The target is a DUF2796 domain-containing protein from Atopomonas. Its site is a surface of β-strands, mixing hydrophobic and polar side chains with several glutamates, flanked by helices and loops.

Target sequence: MRHLKTTLLAACLLPLSALAGDHAHDEHKHEHKQETKHEQHEHDSHDHSSLDAHEHGHARLNLALEGQTLELELESPAFNLIGFEHAPSTDAQKASVEKARQALSAPASLFGIPEAAQCTLDKQELESPLFAAEQHQGEHSEIHAHYHFTCANPKALDELELNLFSQFPQLEKLDVQAISEHGQHGATLSAKKPHLHLH

The starting design is a helical minibinder of 84 residues: QRRRRGDDDDEDRRRQRGALRFLKFLLRIFRRSGDADEAQAERFYRIGKDHFEQNGVPNAEEYLRQFRYLLRLERRELRRRQRQ

Structure prediction before any mutation:
């Protein structure tokens, strides 16, 4: 048995849930200490901190190809995928939420996964307050989608032609971090450049 | 002026949140690989480190130290499961 770093290791046992947990929490705890209707200033500073990773038109995609496993994690403001971020109240708004949920439930098409790669979707997790059965009153809602594929022919995963931009007109840019056995590759995609190269 | 200072703090939080989400993704991939090799954990550590450097993440050294520790914990869990 080797000696661990002394007290430093013990201190690192603190619940640094920042890595295990997402602290995007209560940034909605904005406050208009008296906001005065803000009517004169005409600025909407009441929901400030929600601006961190939450930028309309911009989304992030993490992708890993390891052996036969392809994993994707999409993170986006709900606005990009739905057109709004509040709880739906009209039938049209409810239909928009369902349409987005259905599109996100077809990841092979959404991410343009080649049929030649022979990928099987093993697991899908879609997370958003807007997909809950109960009504939700959140502001600046996000959508997180995680997909796990097993691909019998991963060599065919040379390039993906994403259909996200055609499916989601409000999405303008996608920041991609792709991981393979050769390292990390970053790219910024858009409707004009929807191709992701994985090598 | 103070408004500008607030904007800098918000941008810092945005970069940190995105980078931490990427580290969480790396931990998930490492766990699912089933590979408890120390070289593999080091590879994932370097990937996370390079990402933090490329994005200028504030407080990078502290978060990367914690990331390395979490990778080590995942290795121990993988080895424990493989001994069954």
């Amino acid at each position: 048995m080797r000696h661990l770093k002394t007290t430093l290791l013990a201190a690192c046992l603190l619940p640094l849930s920042a890595l295990a947990g997402d602290h995007a929490h209560d940034e909605h705890k904005h406050e208009h200490k008296q906001e005065t209707k803000h009517e004169q200033h005409e600025h909407d500073s009441h929901d400030h901190s929600s601006l961190d990773a939450h930028e309309h038109g911009h989304a992030r995609l993490n992708l890993a190809l390891e052996g036969q496993t392809l994993e994707l994690e999409l993170e986006s403001p709900a606005f990009n995928l739905i057109g709004f971020e509040h709880a739906p109240s009209t039938d049209a708004q409810k239909a928009s939420v369902e349409k987005a949920r259905q599109a996100l439930s077809a990841p092979a098409s959404l991410f343009g996964i080649p049929e030649a790669a022979q990928c099987t979707l093993d697991k899908q997790e879609l997370e958003s307050p807007l997909f809950a059965a109960e009504q939700h009153q959140g502001e600046h809602s996000e959508i997180h989608a995680h997909y796990h594929f097993t691909c019998a022919n991963p060599k065919a995963l040379d390039e993906l032609e994403l259909n996200l931009f055609s499916q989601f007109p409000q999405l303008e840019k996608l920041d991609v971090q792709a991981i393979s056995e050769h390292g990390q590759h970053g790219a910024t995609l858009s409707a004009k450049k929807p191709h992701l190269h994985l090598h | 002026q103070r408004r500008r200072r607030g904007d800098d703090d918000d941008e810092d939080r945005r970069r940190q949140r995105g980078a931490l989400r990427f580290l969480k993704f790396l931990l998930r991939i490492f766990r699912r690989s089933g590979d408890a090799d120390e070289a593999q954990a080091e590879r994932f550590y370097r990937i996370g480190k390079d990402h933090f450097e490329q994005n200028g993440v504030p407080n990078a050294e502290e978060y990367l130290r914690q990331f390395r520790y979490l990778l080590r914990l995942e290795r121990r869990e993988l080895r424990r499961r493989q001994r069954q």

All structures and binding outcomes here are computed, not measured. Substitutions are always in the binder, and each candidate is made from the current lead, initially the starting design.

## Candidate 1

Problem: Is R43H/R65Q predicted to outperform the current lead at binding?

Solution: No, it is predicted to underperform. Binder R43, on helix 2, forms a salt bridge with target E66 and hydrogen-bonds to the backbone of target S180. The shorter histidine only grazes E66. Binder position 65 makes no lasting contact either way, so R43H is the likelier cause.

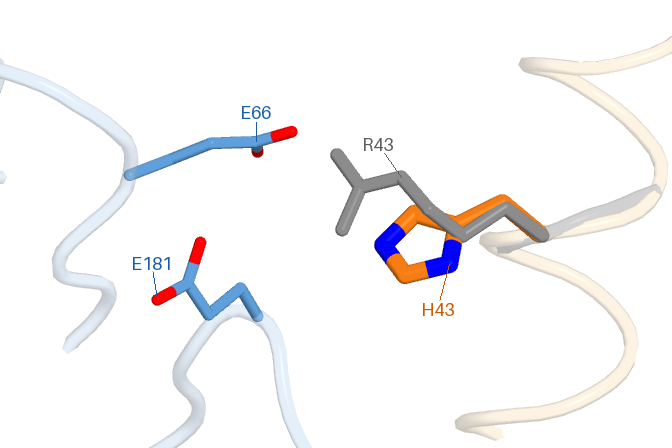
R43H near target E66 and E181, with the old binder overlaid on the new pose (old side chain gray, new orange, target blue). These views use one predicted model apiece and draw its polar contacts as dashes; a bond that most other predictions lack is treated as absent in the text.

## Candidate 2

Problem: Would you expect R13V/R43N/I47V/R76V to destabilise the complex?

Solution: Yes, severe destabilisation is predicted. No reliable pose emerges. The substitutions remove binder R43's salt bridge and shorten binder I47, which rests on target Q184, but their effects cannot be separated.

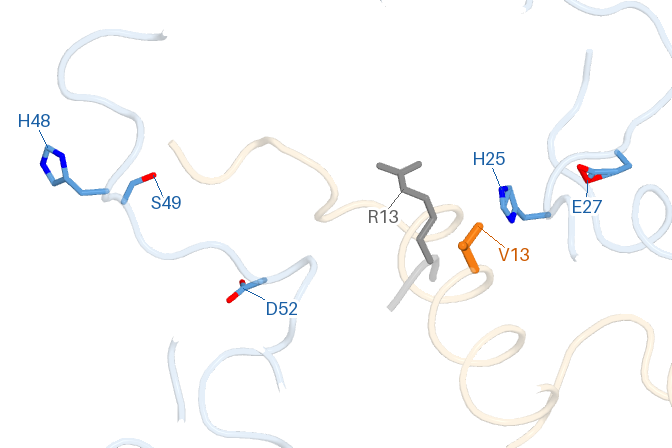
R13V with target H25, E27, H48 and D52.

## Candidate 3

Problem: Is binding gained or reduced with R28Y/I29Y?

Solution: Neither; predicted binding is about unchanged. On helix 1, Y28 gives up arginine's salt bridge to target E73 but lies against target E71 and H146. Binder Y29 keeps isoleucine's packing and adds a hydrogen bond to target E66. Gains and losses may cancel.

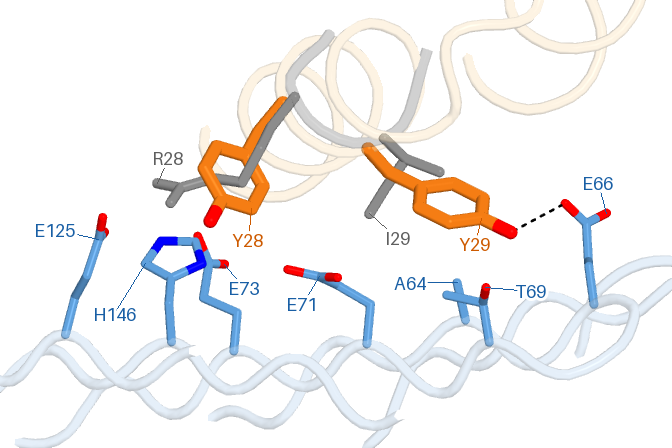
R28Y/I29Y with target A64, E66, E71, E73 and H146.

## Candidate 4

Problem: Consider D10E/R32E/K49R/L73E. Does it raise, lower or preserve binding?

Solution: It preserves predicted binding. R32E turns a salt bridge with target E71 into a pairing of like charges, while the other new residues make no lasting contact. The contacts do not explain this tolerance, though the bridge may contribute little.

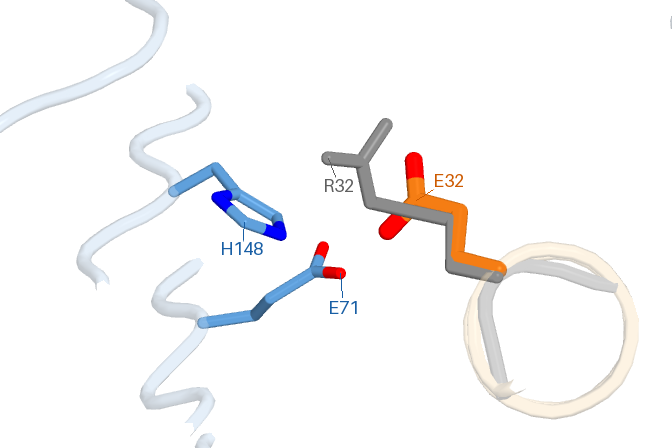
R32E near target E71 and H148, with the old binder overlaid on the new pose.

## Candidate 5

Problem: If R14F/F25H/L26Y/R43L were built, would it beat the current lead?

Solution: Probably not; it is predicted to fall far short, with no dependable pose. In the lead, binder F25 and L26 both touch hydrophobic target I179, and F25 also covers target N62, L63 and A64. More polar rings may suit this patch poorly, and leucine cannot replace binder R43's salt bridge.

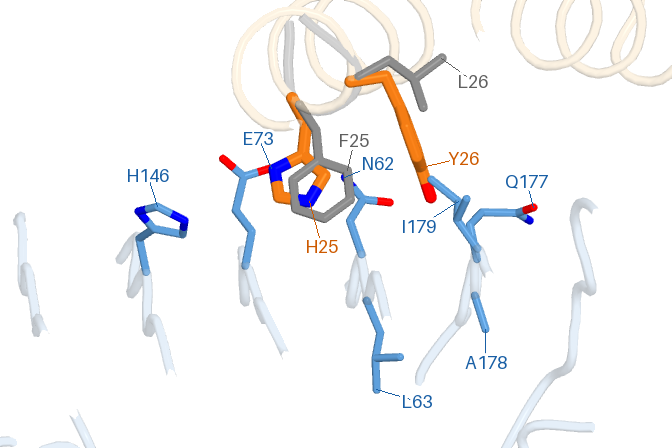
F25H/L26Y overlaid on the earlier pose, near target N62, L63, E73 and I179.

## Candidate 6

Problem: Is I29V/H51Y predicted to outperform the current lead?

Solution: Yes, it is predicted to bind better and becomes the lead. The smaller V29 still fits against target A64 and E71. Binder Y51 stays on target Q177 but loses histidine's hydrogen bond to target Q184. As the pose shifts, binder G18's backbone bonds to target R60 and binder F44 meets target E66. This reseating may explain the gain, which neither substitution can claim alone.

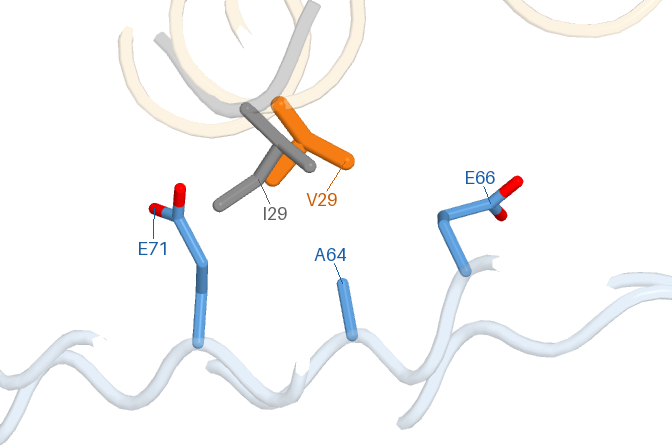
I29V with target A64, E66 and E71.

## Candidate 7

Problem: Would you expect I47Q/Y63L to destabilise the complex?

Solution: Yes, the modelled complex is less stable. Binder Q47 still touches target I179 and Q184, adding a backbone hydrogen bond to the latter, and binder L63 stays on target L19. However, binder F25 leaves I179 and binder G18 releases target R60. A polar amide may be a poorer neighbour for I179 than isoleucine.

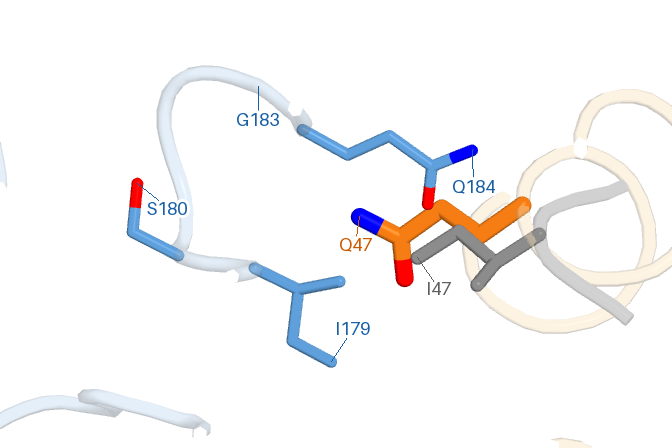
I47Q with target I179, S180 and Q184.

## Candidate 8

Problem: Is binding gained or reduced with F44Y/Q66R?

Solution: Neither, by prediction. Binder Y44 keeps its ring against target E66 and adds a hydrogen bond, perhaps offset by binder G18 losing its bond to target R60. Binder position 66 has no persistent partner before or after.

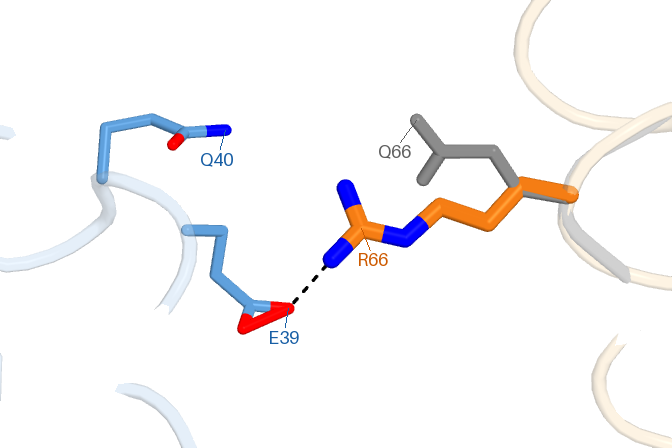
Q66R with target E39 and Q40, the old binder overlaid on the new pose.

## Candidate 9

Problem: Consider F22L/L23F. Does it raise, lower or preserve binding?

Solution: It lowers predicted binding. Binder F22 sits against target Q177 and I179, whereas leucine only brushes I179. The new ring at binder position 23 does not engage the target, so the lost packing probably goes uncompensated.

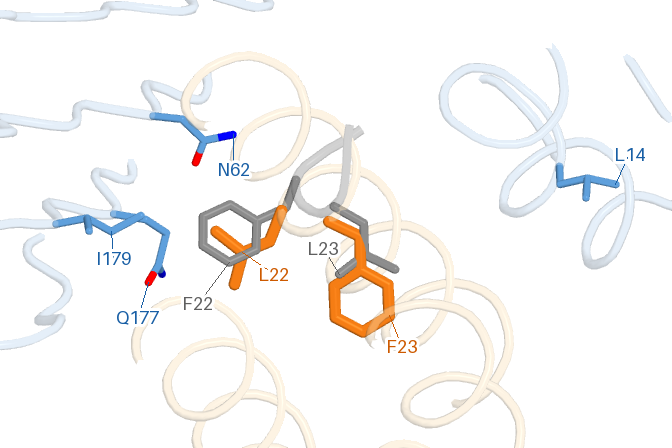
F22L/L23F with target N62, Q177 and I179.

## Candidate 10

Problem: If D7E/R32H/D50N/L73E were built, would it beat the current lead?

Solution: Most likely, yes; predicted binding improves, and all four substitutions are carried forward. Binder H32 trades the salt bridge with target E71 for a hydrogen bond and packing, while staying against target H148. Binder N50 hydrogen-bonds to target Q184, which aspartate hardly reaches. These are the plausible contributors, since binder E7 and E73 make no lasting contact.

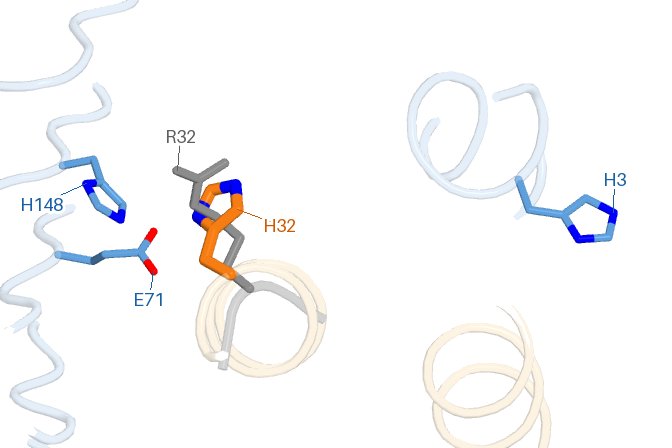
R32H with target E71 and H148.

## Candidate 11

Problem: Is F25M/R43L/Y63W/E77D predicted to outperform the current lead?

Solution: No, it is predicted to bind far worse, in a different pose. Binder M25 loses phenylalanine's contacts with target L63 and L72, binder L43 abandons target E66 and S180, and binder W63 leaves target L16. Losing the flat ring and the arginine together probably loosens both helices 1 and 2.

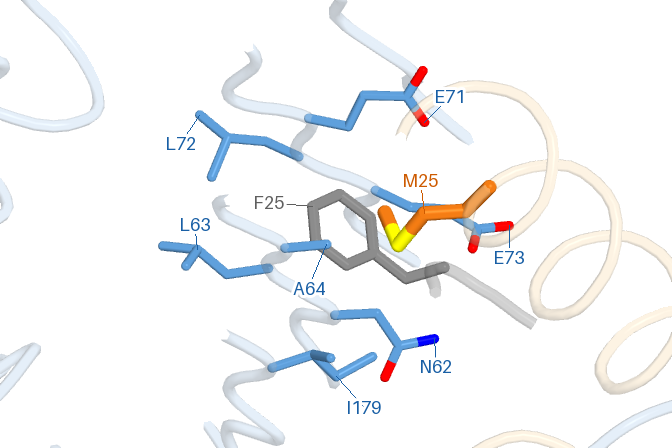
F25M with target N62, L63, A64, E71, L72 and E73.

## Candidate 12

Problem: Would you expect K24R/F44H to destabilise the complex?

Solution: Yes, computed stability falls. Binder position 24 stays marginal. Binder H44 hydrogen-bonds to target E66 but loses phenylalanine's packing, and binder N50 loses its bond to target Q184. Since the tolerated tyrosine keeps that packing, ring contact may matter more here than a hydrogen bond.

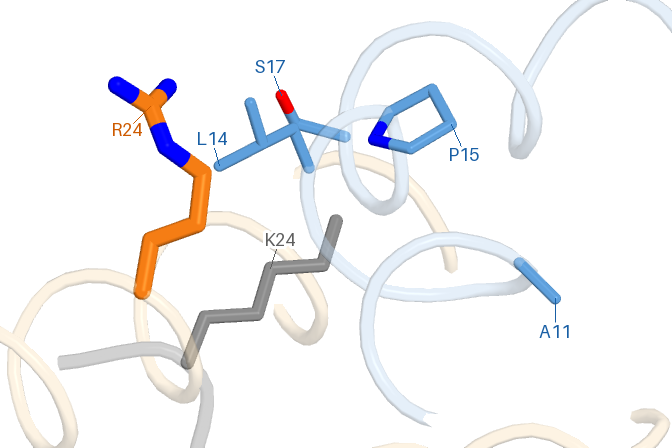
K24R with target P15 and S17.

## Candidate 13

Problem: Is binding gained or reduced with R14Y/L20Q/F25W/R43M?

Solution: Predicted binding is greatly reduced. Binder Y14 gains packing on target D52 and A53, but binder M43 cannot form the salt bridge to target E66. The bulkier W25 reaches target I179 while leaving target E71 and L72, and binder F22, V29 and F44 all lose contacts. Crowding may compound the missing charge.

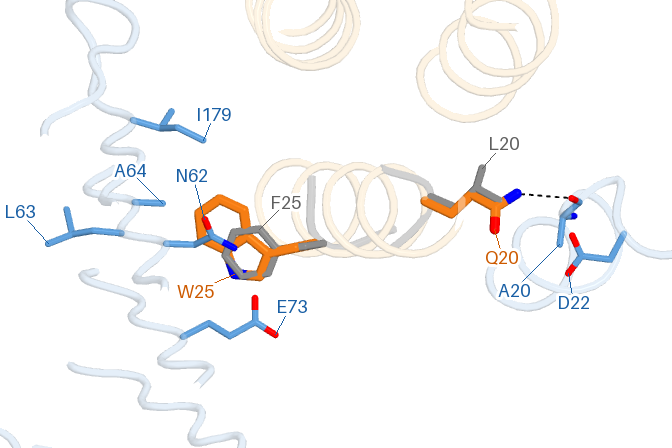
F25W/L20Q with target A20, N62, A64, E73 and I179, the old binder overlaid on the new pose.

## Candidate 14

Problem: Consider Q16L/L20D. Does it raise, lower or preserve binding?

Solution: It preserves modelled binding. Binder position 16 has no regular partner, and binder L20 only skims target L16, so losing that touch to aspartate apparently costs little.

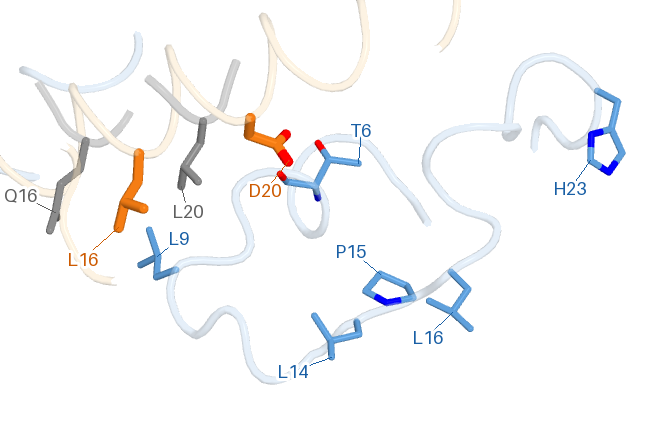
Q16L/L20D with target L14, P15 and L16.

## Candidate 15

Problem: If D10A/R21S/R31A/Y63I were built, would it beat the current lead?

Solution: Probably not; they are predicted to be even. Binder S21 replaces arginine's salt bridge to target E75 with hydrogen bonds to target E73 and E75, while binder R17 gains a bridge to target E142. These may compensate. Binder I63 keeps tyrosine's contact with target L16.

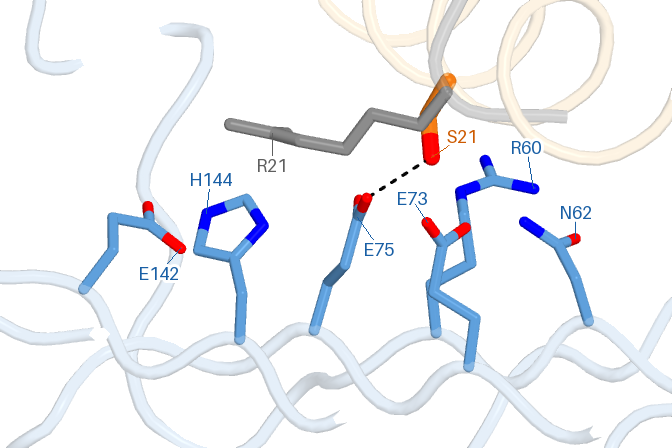
R21S with target E73, E75, E142 and H144.

## Candidate 16

Problem: Is G18D/V29N predicted to outperform the current lead?

Solution: No, it is expected to underperform. Binder D18 gains a salt bridge with target R60 but sits near negatively charged target E75. Binder N29 hydrogen-bonds to target E71 yet brings a polar group against target A64. Repulsion and the cost of shedding water may outweigh the new bonds.

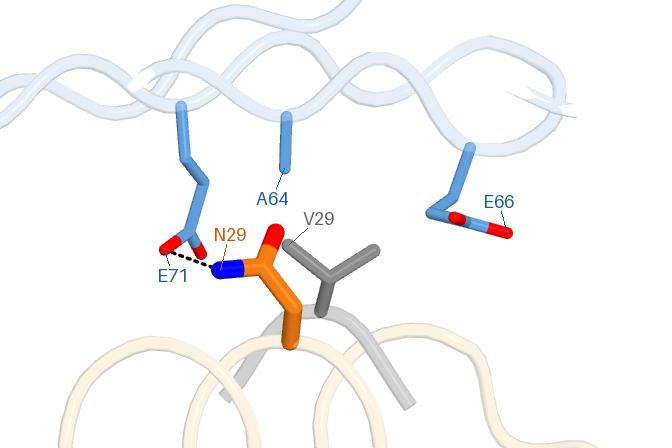
V29N with target A64, E66 and E71.

## What the target wants

The best design by prediction carries D7E/I29V/R32H/D50N/H51Y/L73E, from candidates 6 and 10: QRRRRGEDDDEDRRRQRGALRFLKFLLRVFRHSGDADEAQAERFYRIGKNYFEQNGVPNAEEYLRQFRYLLREERRELRRRQRQ

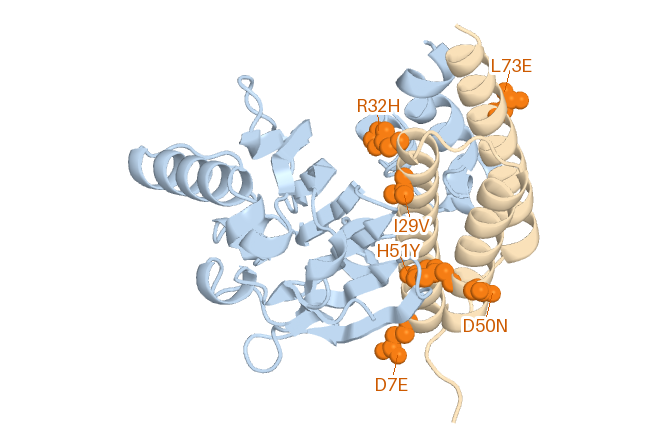
The final complex, with the target pale blue, the binder pale orange and side chains that differ from the start as orange spheres.

Every candidate combines substitutions, so preferences at single positions are inferences. On helix 1, the predictions favor phenylalanine at 22, against target Q177 and I179, and at 25, across the target strands bearing N62 and E73. A compact hydrophobic valine suits binder position 29, though tyrosine is tolerated, and histidine suits 32.

On helix 2, they favor arginine at 43 to reach target E66 and S180; every candidate replacing it fares worse. They also favor a well-packed aromatic ring at binder position 44, isoleucine at 47, asparagine at 50 to bond with target Q184, and tyrosine at 51, which in the final model bonds to target R60.

Binder positions 20, 21 and 28 appear more forgiving. The predictions argue against resizing the central phenylalanines, removing binder R43, or making packed hydrophobic residues polar for the sake of an extra hydrogen bond.